# Fitting a nanobody to an ASCH domain

How do you cover a patch of leucines when charged side chains lie all around it? That is the problem at this site on an ASCH domain-containing protein from Alphaproteobacteria. Burying hydrocarbon is generally favorable, but any glutamate or lysine that loses water in the process needs a polar partner in return.

Target sequence: MADTIPAITVWQPWATLIALKLKPWEFRKWPAPKSLVGRRLAIHAGARPMKKDELKELLLMLRKEGEMGTGLEVEPSIELLERCLAGLALPLSHIVCTVRLGTPILASQLPARYVDSDRINHQMFAWPMEEVRALEPPVPATGAQGFWNWKGADAHG

Starting nanobody (VHH): EVQLQASGGGLVQAGGSLRLSCAASGRTDDNARMAWFRQAPGKEREFVTAITRIYGLTSYTDSVKGRFTISRDNAKNTVYLEMNSLKPEDTAVYYCATEDPDTRGPFSYADGYNYWGQGTQVTVSS

Modelled complex:
Amino acid sequence: MADTIPAITVWQPWATLIALKLKPWEFRKWPAPKSLVGRRLAIHAGARPMKKDELKELLLMLRKEGEMGTGLEVEPSIELLERCLAGLALPLSHIVCTVRLGTPILASQLPARYVDSDRINHQMFAWPMEEVRALEPPVPATGAQGFWNWKGADAHG
Amino acid sequence: EVQLQASGGGLVQAGGSLRLSCAASGRTDDNARMAWFRQAPGKEREFVTAITRIYGLTSYTDSVKGRFTISRDNAKNTVYLEMNSLKPEDTAVYYCATEDPDTRGPFSYADGYNYWGQGTQVTVSS
């Protein structure tokens, strides 16, 4: 049996934010497949480069709305994003961490500090990112749409 | 399985400085964030500051911003807290802690840390 881990592809800076535990929930329009709940999931940083205007928009949201509007740990996230604007490169086309996928809940059921009206109005699901294990260094991988199977180079469970 | 040894406390006059250190030994999580908490007599333990292993990203409680600086030496698995412009209100036992892998809350939640040092006393006289 190949040592495969289910994986999802997430654009930067969101993949690194998960790996650093600055983003405790991944928001999706549907609940995760039941067969994946409780399992290790690889977080793959996609190939898409970060765009400066998108980083600046996220910084503005962090400064204006804090955790309520972003779901992020505010101060360390601001620091990371400012360094990215100043030239810090984040991994692309790499597995950056593994997580245990917790039981999805509706965004309306989150503590108030993590909820915004847009997520509630669109009935988003929060996928808990639990037991995060950052890969240092990240491991190169080519992603795919949806859930895909990653053959871990060193059984990074 | 992780042991944390905090040191560097002492008695200092208001306005003075101290440097605390916290050495970690044993098996540590590759991305374990480390934090300092403090507890004054008769008060609950409160968050002071934390630092991530990767990129060294920091967070501080408001009352210490601009006065305290956290840093880490990953090669030595050691975290430092440089405390300047100390006030009598900073008097407390200072605890270092490293996070639980299942942390889902803010850096400031003590329940997110599963390994704790024994603490080091800081006393600031007026």
């Amino acid at each position: 049996m190949a040592d495969t881990i289910p994986a999802i592809t997430v654009w930067q800076p969101w993949a690194t934010l998960i790996a650093l535990k600055l983003k405790p929930w991944e928001f999706r329009k549907w609940p995760a497949p039941k067969s994946l709940v409780g399992r290790r999931l690889a977080i793959h940083a996609g190939a898409r480069p970060m765009k400066k205007d998108e980083l600046k928009e996220l910084l503005l949201m962090l400064r204006k709305e804090g955790e309520m509007g972003t779901g992020l740990e505010v101060e360390p996230s601001i620091e990371l994003l400012e360094r990215c604007l100043a030239g810090l490169a984040l991994p692309l086309s790499h597995i950056v961490c593994t997580v245990r996928l917790g039981t999805p809940i509706l965004a309306s059921q989150l503590p108030a500090r993590y909820v915004d009206s847009d997520r509630i109005n669109h009935q988003m699901f929060a996928w808990p990112m639990e037991e995060v294990r950052a890969l240092e260094p990240p491991v190169p991988a080519t992603g795919a749409q949806g859930f895909w199977n990653w053959k871990g180079a060193d059984a990074h469970g | 399985e992780v042991q944390l040894q905090a040191s560097g406390g002492g008695l200092v006059q208001a306005g003075g400085s101290l440097r605390l250190s916290c050495a970690a030994s044993g098996r540590t999580d590759d991305n374990a964030r480390m934090a300092w908490f403090r507890q004054a007599p008769g008060k609950e333990r409160e968050f002071v500051t934390a630092i991530t292993r990767i990129y060294g990203l920091t967070s501080y409680t408001d009352s210490v911003k601009g006065r305290f600086t956290i840093s880490r030496d990953n090669a030595k698995n050691t975290v430092y807290l440089e405390m300047n412009s100390l006030k009598p209100e900073d008097t407390a036992v200072y605890y270092c802690a490293t996070e639980d892998p299942d942390t889902r809350g803010p850096f400031s939640y003590a329940d997110g840390y599963n390994y704790w040092g024994q603490g080091t006393q800081v006393t600031v006289s007026s």

None of these binders has been made or tested; structures and binding effects alike are computed. Numbering runs sequentially along each chain, with no antibody scheme. Each variant is compared with the parent sequence, meaning the best design up to that point.

## 1. E99->W/P101->Y

Both replacements are in the binder's CDR3. E99 lies against target K21 and forms a salt bridge with it, while the P101 backbone hydrogen-bonds to target K21 and V132. When the pair is applied, contact with the target should weaken greatly.

No reliable bound arrangement emerges. Losing the charge pair and crowding the loop with aromatic rings are both plausible causes, and their effects cannot be separated here.

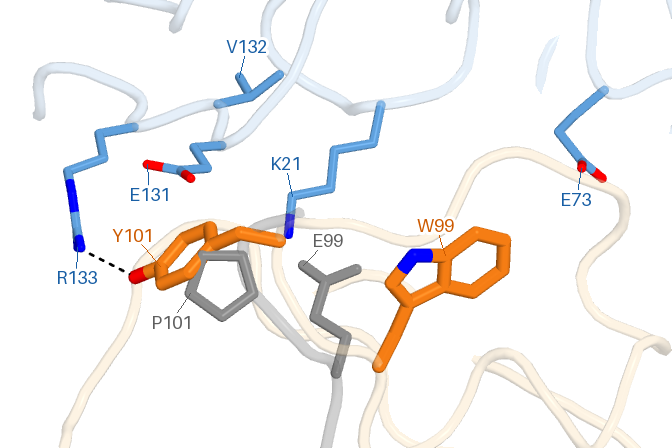
E99->W/P101->Y near target K21, E73, E131, V132 and R133, with old side chains gray, new ones orange and target residues blue. Only one of the repeated predictions is pictured each time, with dashes for its possible hydrogen bonds; the text follows the consensus of the predictions, so the two can differ.

## 2. E99->D

This shortens the binder's acidic partner for target K21 by a methylene. If it goes ahead, the parent sequence is predicted to be outperformed, so D99 is carried forward.

Aspartate keeps the salt bridge without resting against the lysine. Binder S59 gains contacts with target E75 and P76, and binder P101 trades its K21 hydrogen bond for contact with target E131. The shorter acid may let the nanobody seat better while still pairing the charge.

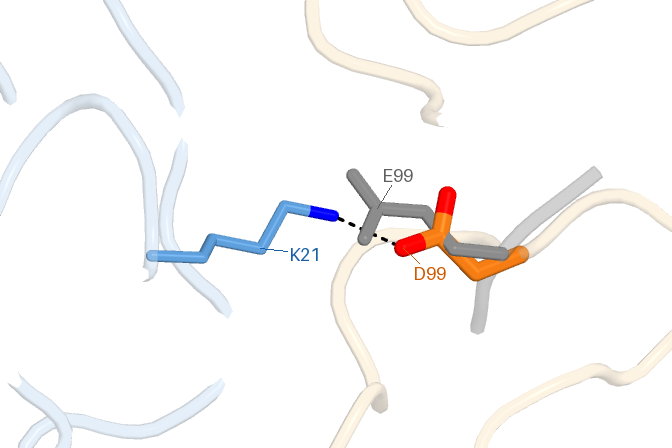
E99->D beside target K21.

## 3. D99->Y

Binder D99, salt-bridged to target K21, becomes a neutral aromatic. The variant is predicted to be a far worse binder than the parent sequence.

Tyrosine leans on K21 but cannot balance its charge, and binder N31 loses its contacts with target A19 and A134. New polar contacts from binder R33 and R53 apparently fail to compensate. D99 stays.

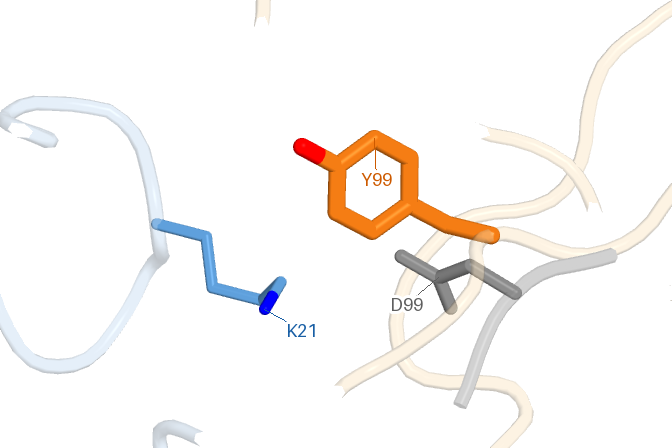
D99->Y beside target K21.

## 4. Y55->L

In CDR2, binder Y55 nestles among target L20, L80, L88 and L90, and its backbone hydrogen-bonds to target R83. Once leucine is introduced, the modelled interaction weakens.

The backbone bond survives, but of the leucines only L88 remains in contact. Being hydrophobic is probably not enough here, since leucine lacks the ring's reach across the patch. Y55 is retained.

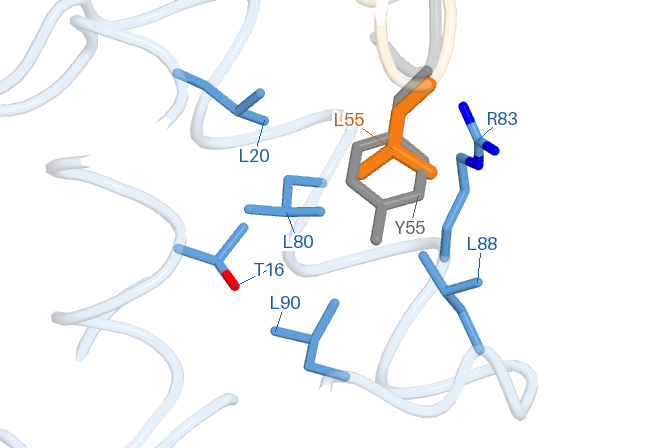
Y55->L among target T16, L20, L80, R83, L88 and L90.

## 5. D30->N/G105->E

Binder D30, in CDR1, has no lasting target contact, and G105, in CDR3, only grazes target E73. The variant's predicted grip tightens, and both replacements enter the parent sequence.

N30 hydrogen-bonds to the backbone of target A134, while E105 finds no regular partner. Binder D102 and R104 also settle against target E131 and P24, respectively. An amide can donate a hydrogen bond where a carboxylate cannot, which makes N30 a tempting explanation, but neither replacement is tested alone.

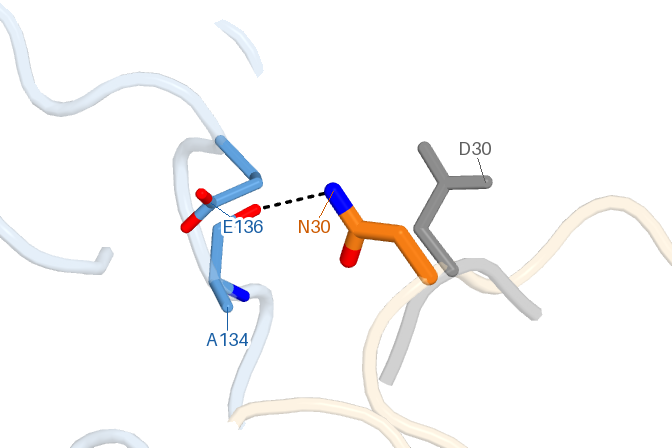
D30->N near target A134 and E136.

## 6. Y55->H

Histidine replaces the binder tyrosine that spans the target's leucine patch. With this change applied, contact with the target should weaken sharply.

The nanobody adopts a different pose, in which H55 merely brushes target D118. A smaller, more polar ring seems unable to anchor CDR2 on the leucines, and the replacement is dropped.

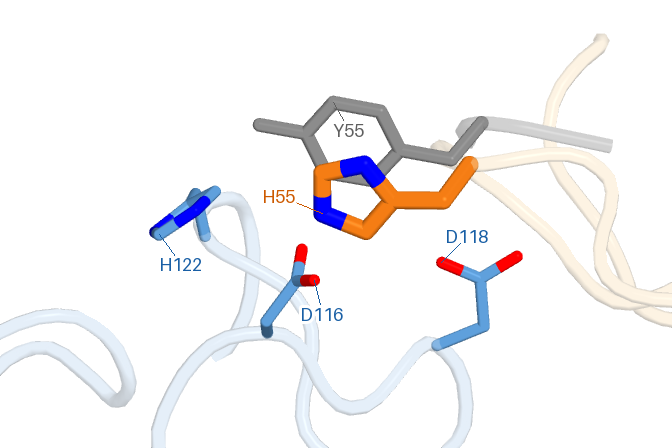
Y55->H near target D116, D118 and H122, with the old binder laid onto the new pose.

## 7. Y55->W/F107->Y

Binder Y55 covers the leucine patch, while F107, in CDR3, rests on target L22, E73 and P76 and makes a backbone hydrogen bond to E73. If both are enlarged, the parent sequence is expected to remain much the better binder.

W55 keeps the other contacts of tyrosine but misses target L80. Y107 keeps L22 and P76 but loses E73 altogether. Both sites may be sensitive to ring shape, although either replacement could account for most of the loss.

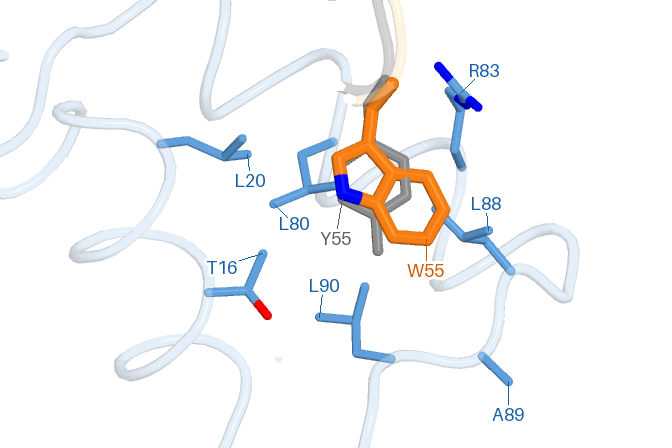
Y55->W among target L20, L80, R83, L88 and L90.

## 8. N30->S/Y55->L

Binder N30 hydrogen-bonds to the backbone of target A134, and Y55 sits on the target leucines. With both made smaller, the variant is computed to bind far worse than the parent sequence and is set aside.

It has no dependable pose from which to read contacts. Leucine alone is already unfavorable in variant 4. Serine might add to that by falling short of A134, but its share is unknown.

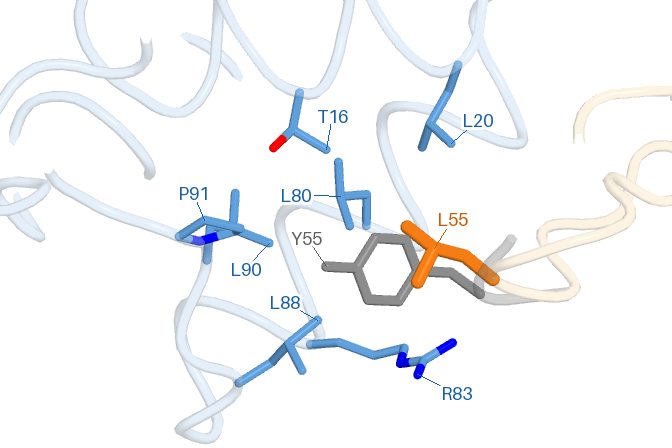
Y55->L near target L20, L80, R83, L88 and L90, with the variant laid onto the earlier design's pose.

## 9. P106->V

In the current parent sequence, CDR3 residue P106 only skims target E67 and E73. Once valine is introduced, the predicted interaction weakens greatly, so proline stays.

V106 actually packs against target E73 and R113, so the contacts do not explain the result. Proline restricts backbone rotation, and that may help hold the loop, including neighboring F107, in a suitable shape.

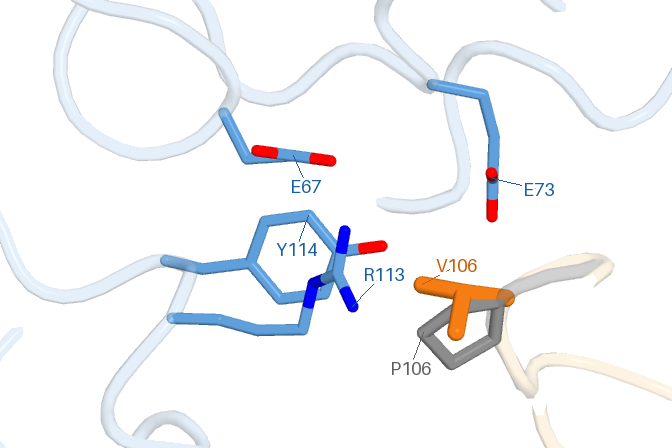
P106->V near target E67, E73, R113 and Y114.

## 10. S108->R

Binder S108, in CDR3, makes no persistent contact with the target. With arginine there, the modelled grip neither tightens nor loosens, and the parent sequence is kept.

Arginine finds no stable partner either. Adding positive charge against a glutamate-rich surface seems to achieve little when no pairing forms.

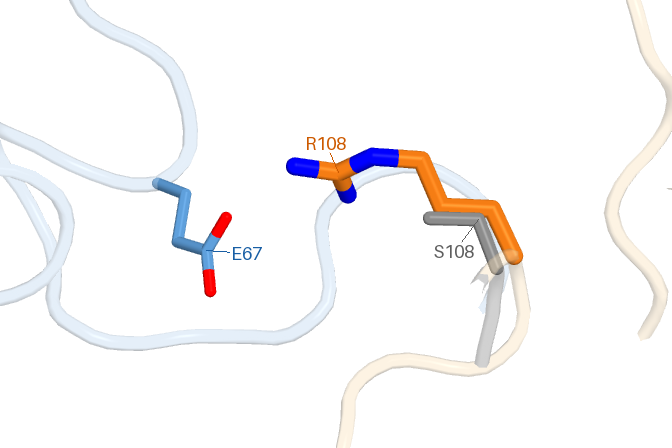
S108->R with target E67.

## 11. T103->V

Binder T103, also in CDR3, lightly touches target K21. When its hydroxyl is swapped for a methyl, binding should persist about unchanged.

V103 has no sustained target contact, which suggests that the hydroxyl contributes little at the interface. With nothing gained, T103 remains.

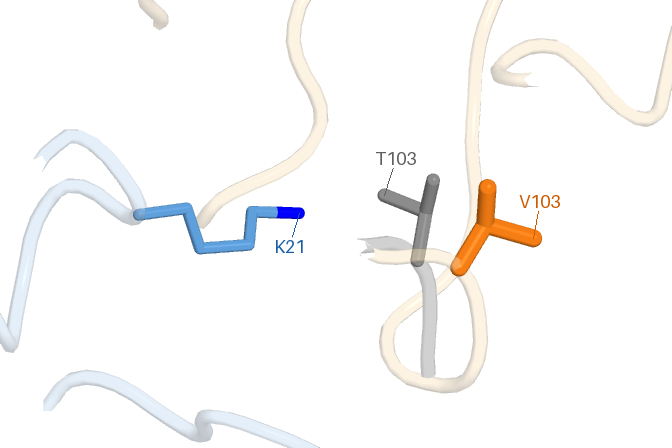
T103->V with target K21.

## 12. D100->T

Binder D100, in CDR3, hydrogen-bonds to target K21 through its backbone. If threonine goes in, the parent sequence is predicted to be surpassed, and T100 is carried forward.

The backbone bond persists, no contact is added, and binder D102 stops pressing against target E131. Removing an acid from a very acidic loop may ease repulsion from the target's glutamates, though the contacts alone do not establish this.

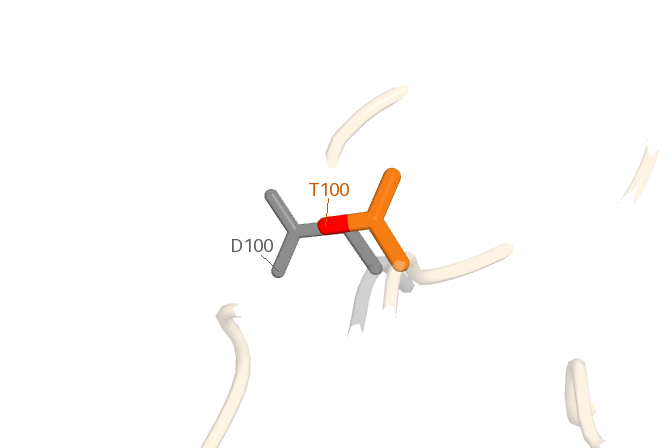
D100->T, with no target residue close enough to draw.

## 13. P106->L

Binder P106 now rests against target R113. The leucine variant is predicted to be a worse binder than the parent sequence and is not kept.

L106 reaches target E73, R113 and Y114, and salt bridges form from binder R104 to target E130 and from binder E105 to target R113. Meanwhile, binder I54 leaves target E136, and R104 loses its hydrogen bond to the target P24 backbone. The additions may not repay the loss of proline's rigidity.

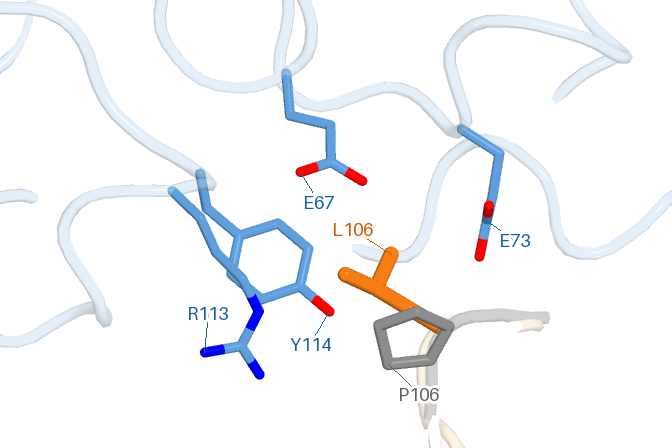
P106->L near target E67, E73, R113 and Y114.

## 14. P106->V

Valine again replaces binder P106, this time with T100 present and the proline lying on target R113. Once it is introduced, the computed interaction weakens severely.

V106 contacts target E73 but not R113. Valine fares poorly both with and without the R113 contact, which points toward loop conformation as the cause. P106 is retained.

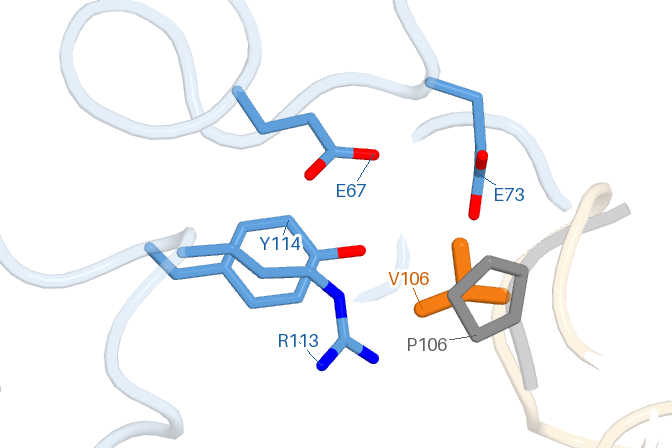
P106->V with target E67, E73, R113 and Y114.

## 15. R53->W

Binder R53, in CDR2, has no consistent partner on the target. The tryptophan variant's predicted grip tightens, and it becomes the parent sequence.

W53 has no consistent partner either, and the gains appear in other loops. Binder N30 meets target E136, while binder N31 and the P101 backbone hydrogen-bond to the backbone of target V132. The effect is probably indirect, perhaps through the indole supporting CDR1 and CDR3.

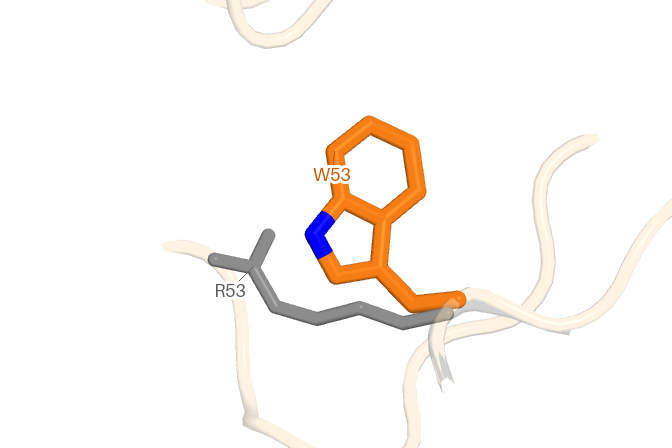
R53->W, with no target residue near enough to show.

## 16. Y55->W/F107->L

Binder Y55 lies across the target's leucine patch, and F107 against target L22, E73 and P76. When these replacements are applied, contact with the target should weaken greatly, so neither is adopted.

Both positions keep their backbone hydrogen bonds, but W55 loses target L20 and L80, and L107 loses target L22. Binder R33 also comes close to the like-charged target K21. Poorer hydrophobic coverage is a likely cause, though it cannot be assigned to one replacement.

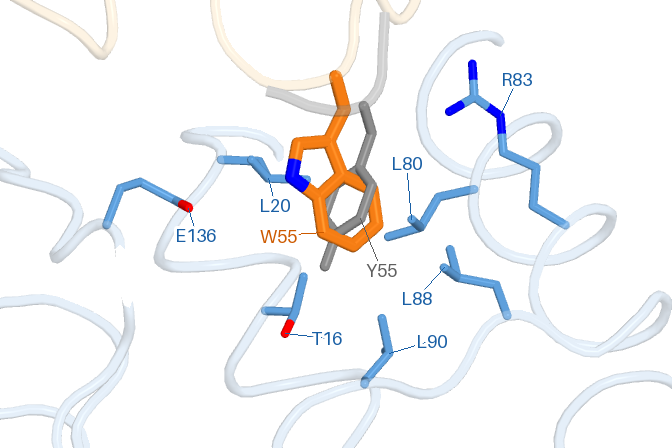
Y55->W near target L20, L80, R83, L88, L90 and E136.

## 17. D99->E

Binder D99, paired with target K21, returns to the original glutamate. If this goes ahead, the parent sequence is expected to be the better binder by a wide margin.

E99 keeps the salt bridge and adds packing on K21, and binder R104 pairs with target E130. However, binder N30 and N31 lose their hydrogen bonds to target A134 and V132, and binder S59 leaves target P76. In line with variant 2, the extra methylene seems to disturb the fit elsewhere. D99 stays.

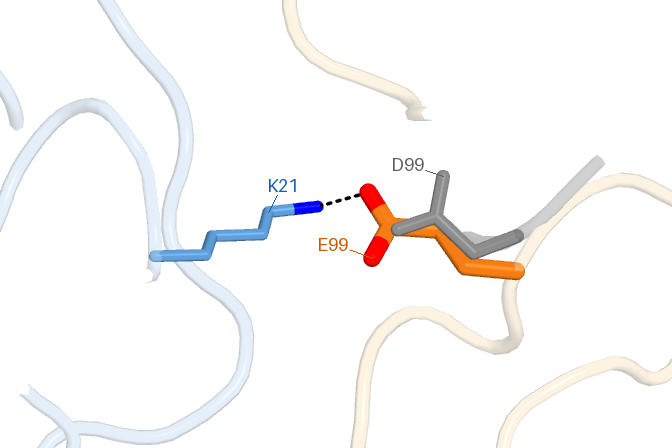
D99->E beside target K21.

## What this target wants from a binder

The best design is variant 15, which carries D30->N/R53->W/E99->D/D100->T/G105->E. It is predicted to bind far better than the starting nanobody, and its interface is modelled with confidence.

Final sequence: EVQLQASGGGLVQAGGSLRLSCAASGRTDNNARMAWFRQAPGKEREFVTAITWIYGLTSYTDSVKGRFTISRDNAKNTVYLEMNSLKPEDTAVYYCATDTPDTREPFSYADGYNYWGQGTQVTVSS

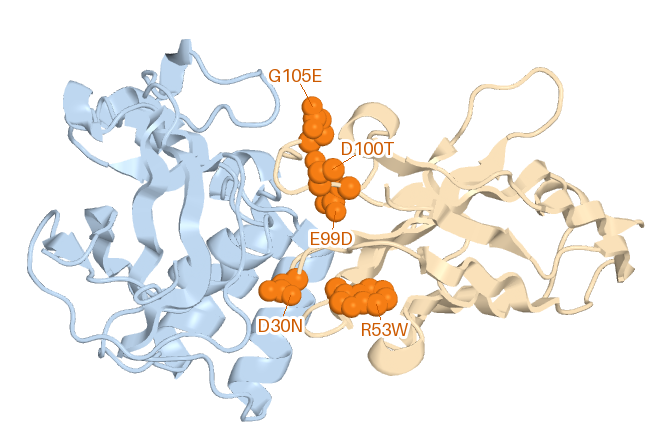
The whole final complex, with the target pale blue, the binder pale orange and the side chains that differ from the start as orange spheres.

For the hydrophobic surfaces, the predictions favor tyrosine at binder position 55, spanning target L20, L80, L88 and L90, with binder I54 and L57 alongside. They also support keeping F107 against target L22, E73 and P76, although it is only ever changed together with Y55.

Around these anchors, they favor a short acid at binder position 99 for target K21, neutral threonine at 100 and proline at 106. Binder N30, N31, P101 and R104 hydrogen-bond to the target's backbone, and W53 appears to help indirectly. The replacements tried at binder positions 103 and 108 make little difference.

The predictions argue against leucine or histidine at 55, the paired replacements containing W55, a longer or aromatic side chain at 99, and valine or leucine at 106. Several of these add contacts and still lower predicted binding, so judge a replacement by what happens across the whole interface.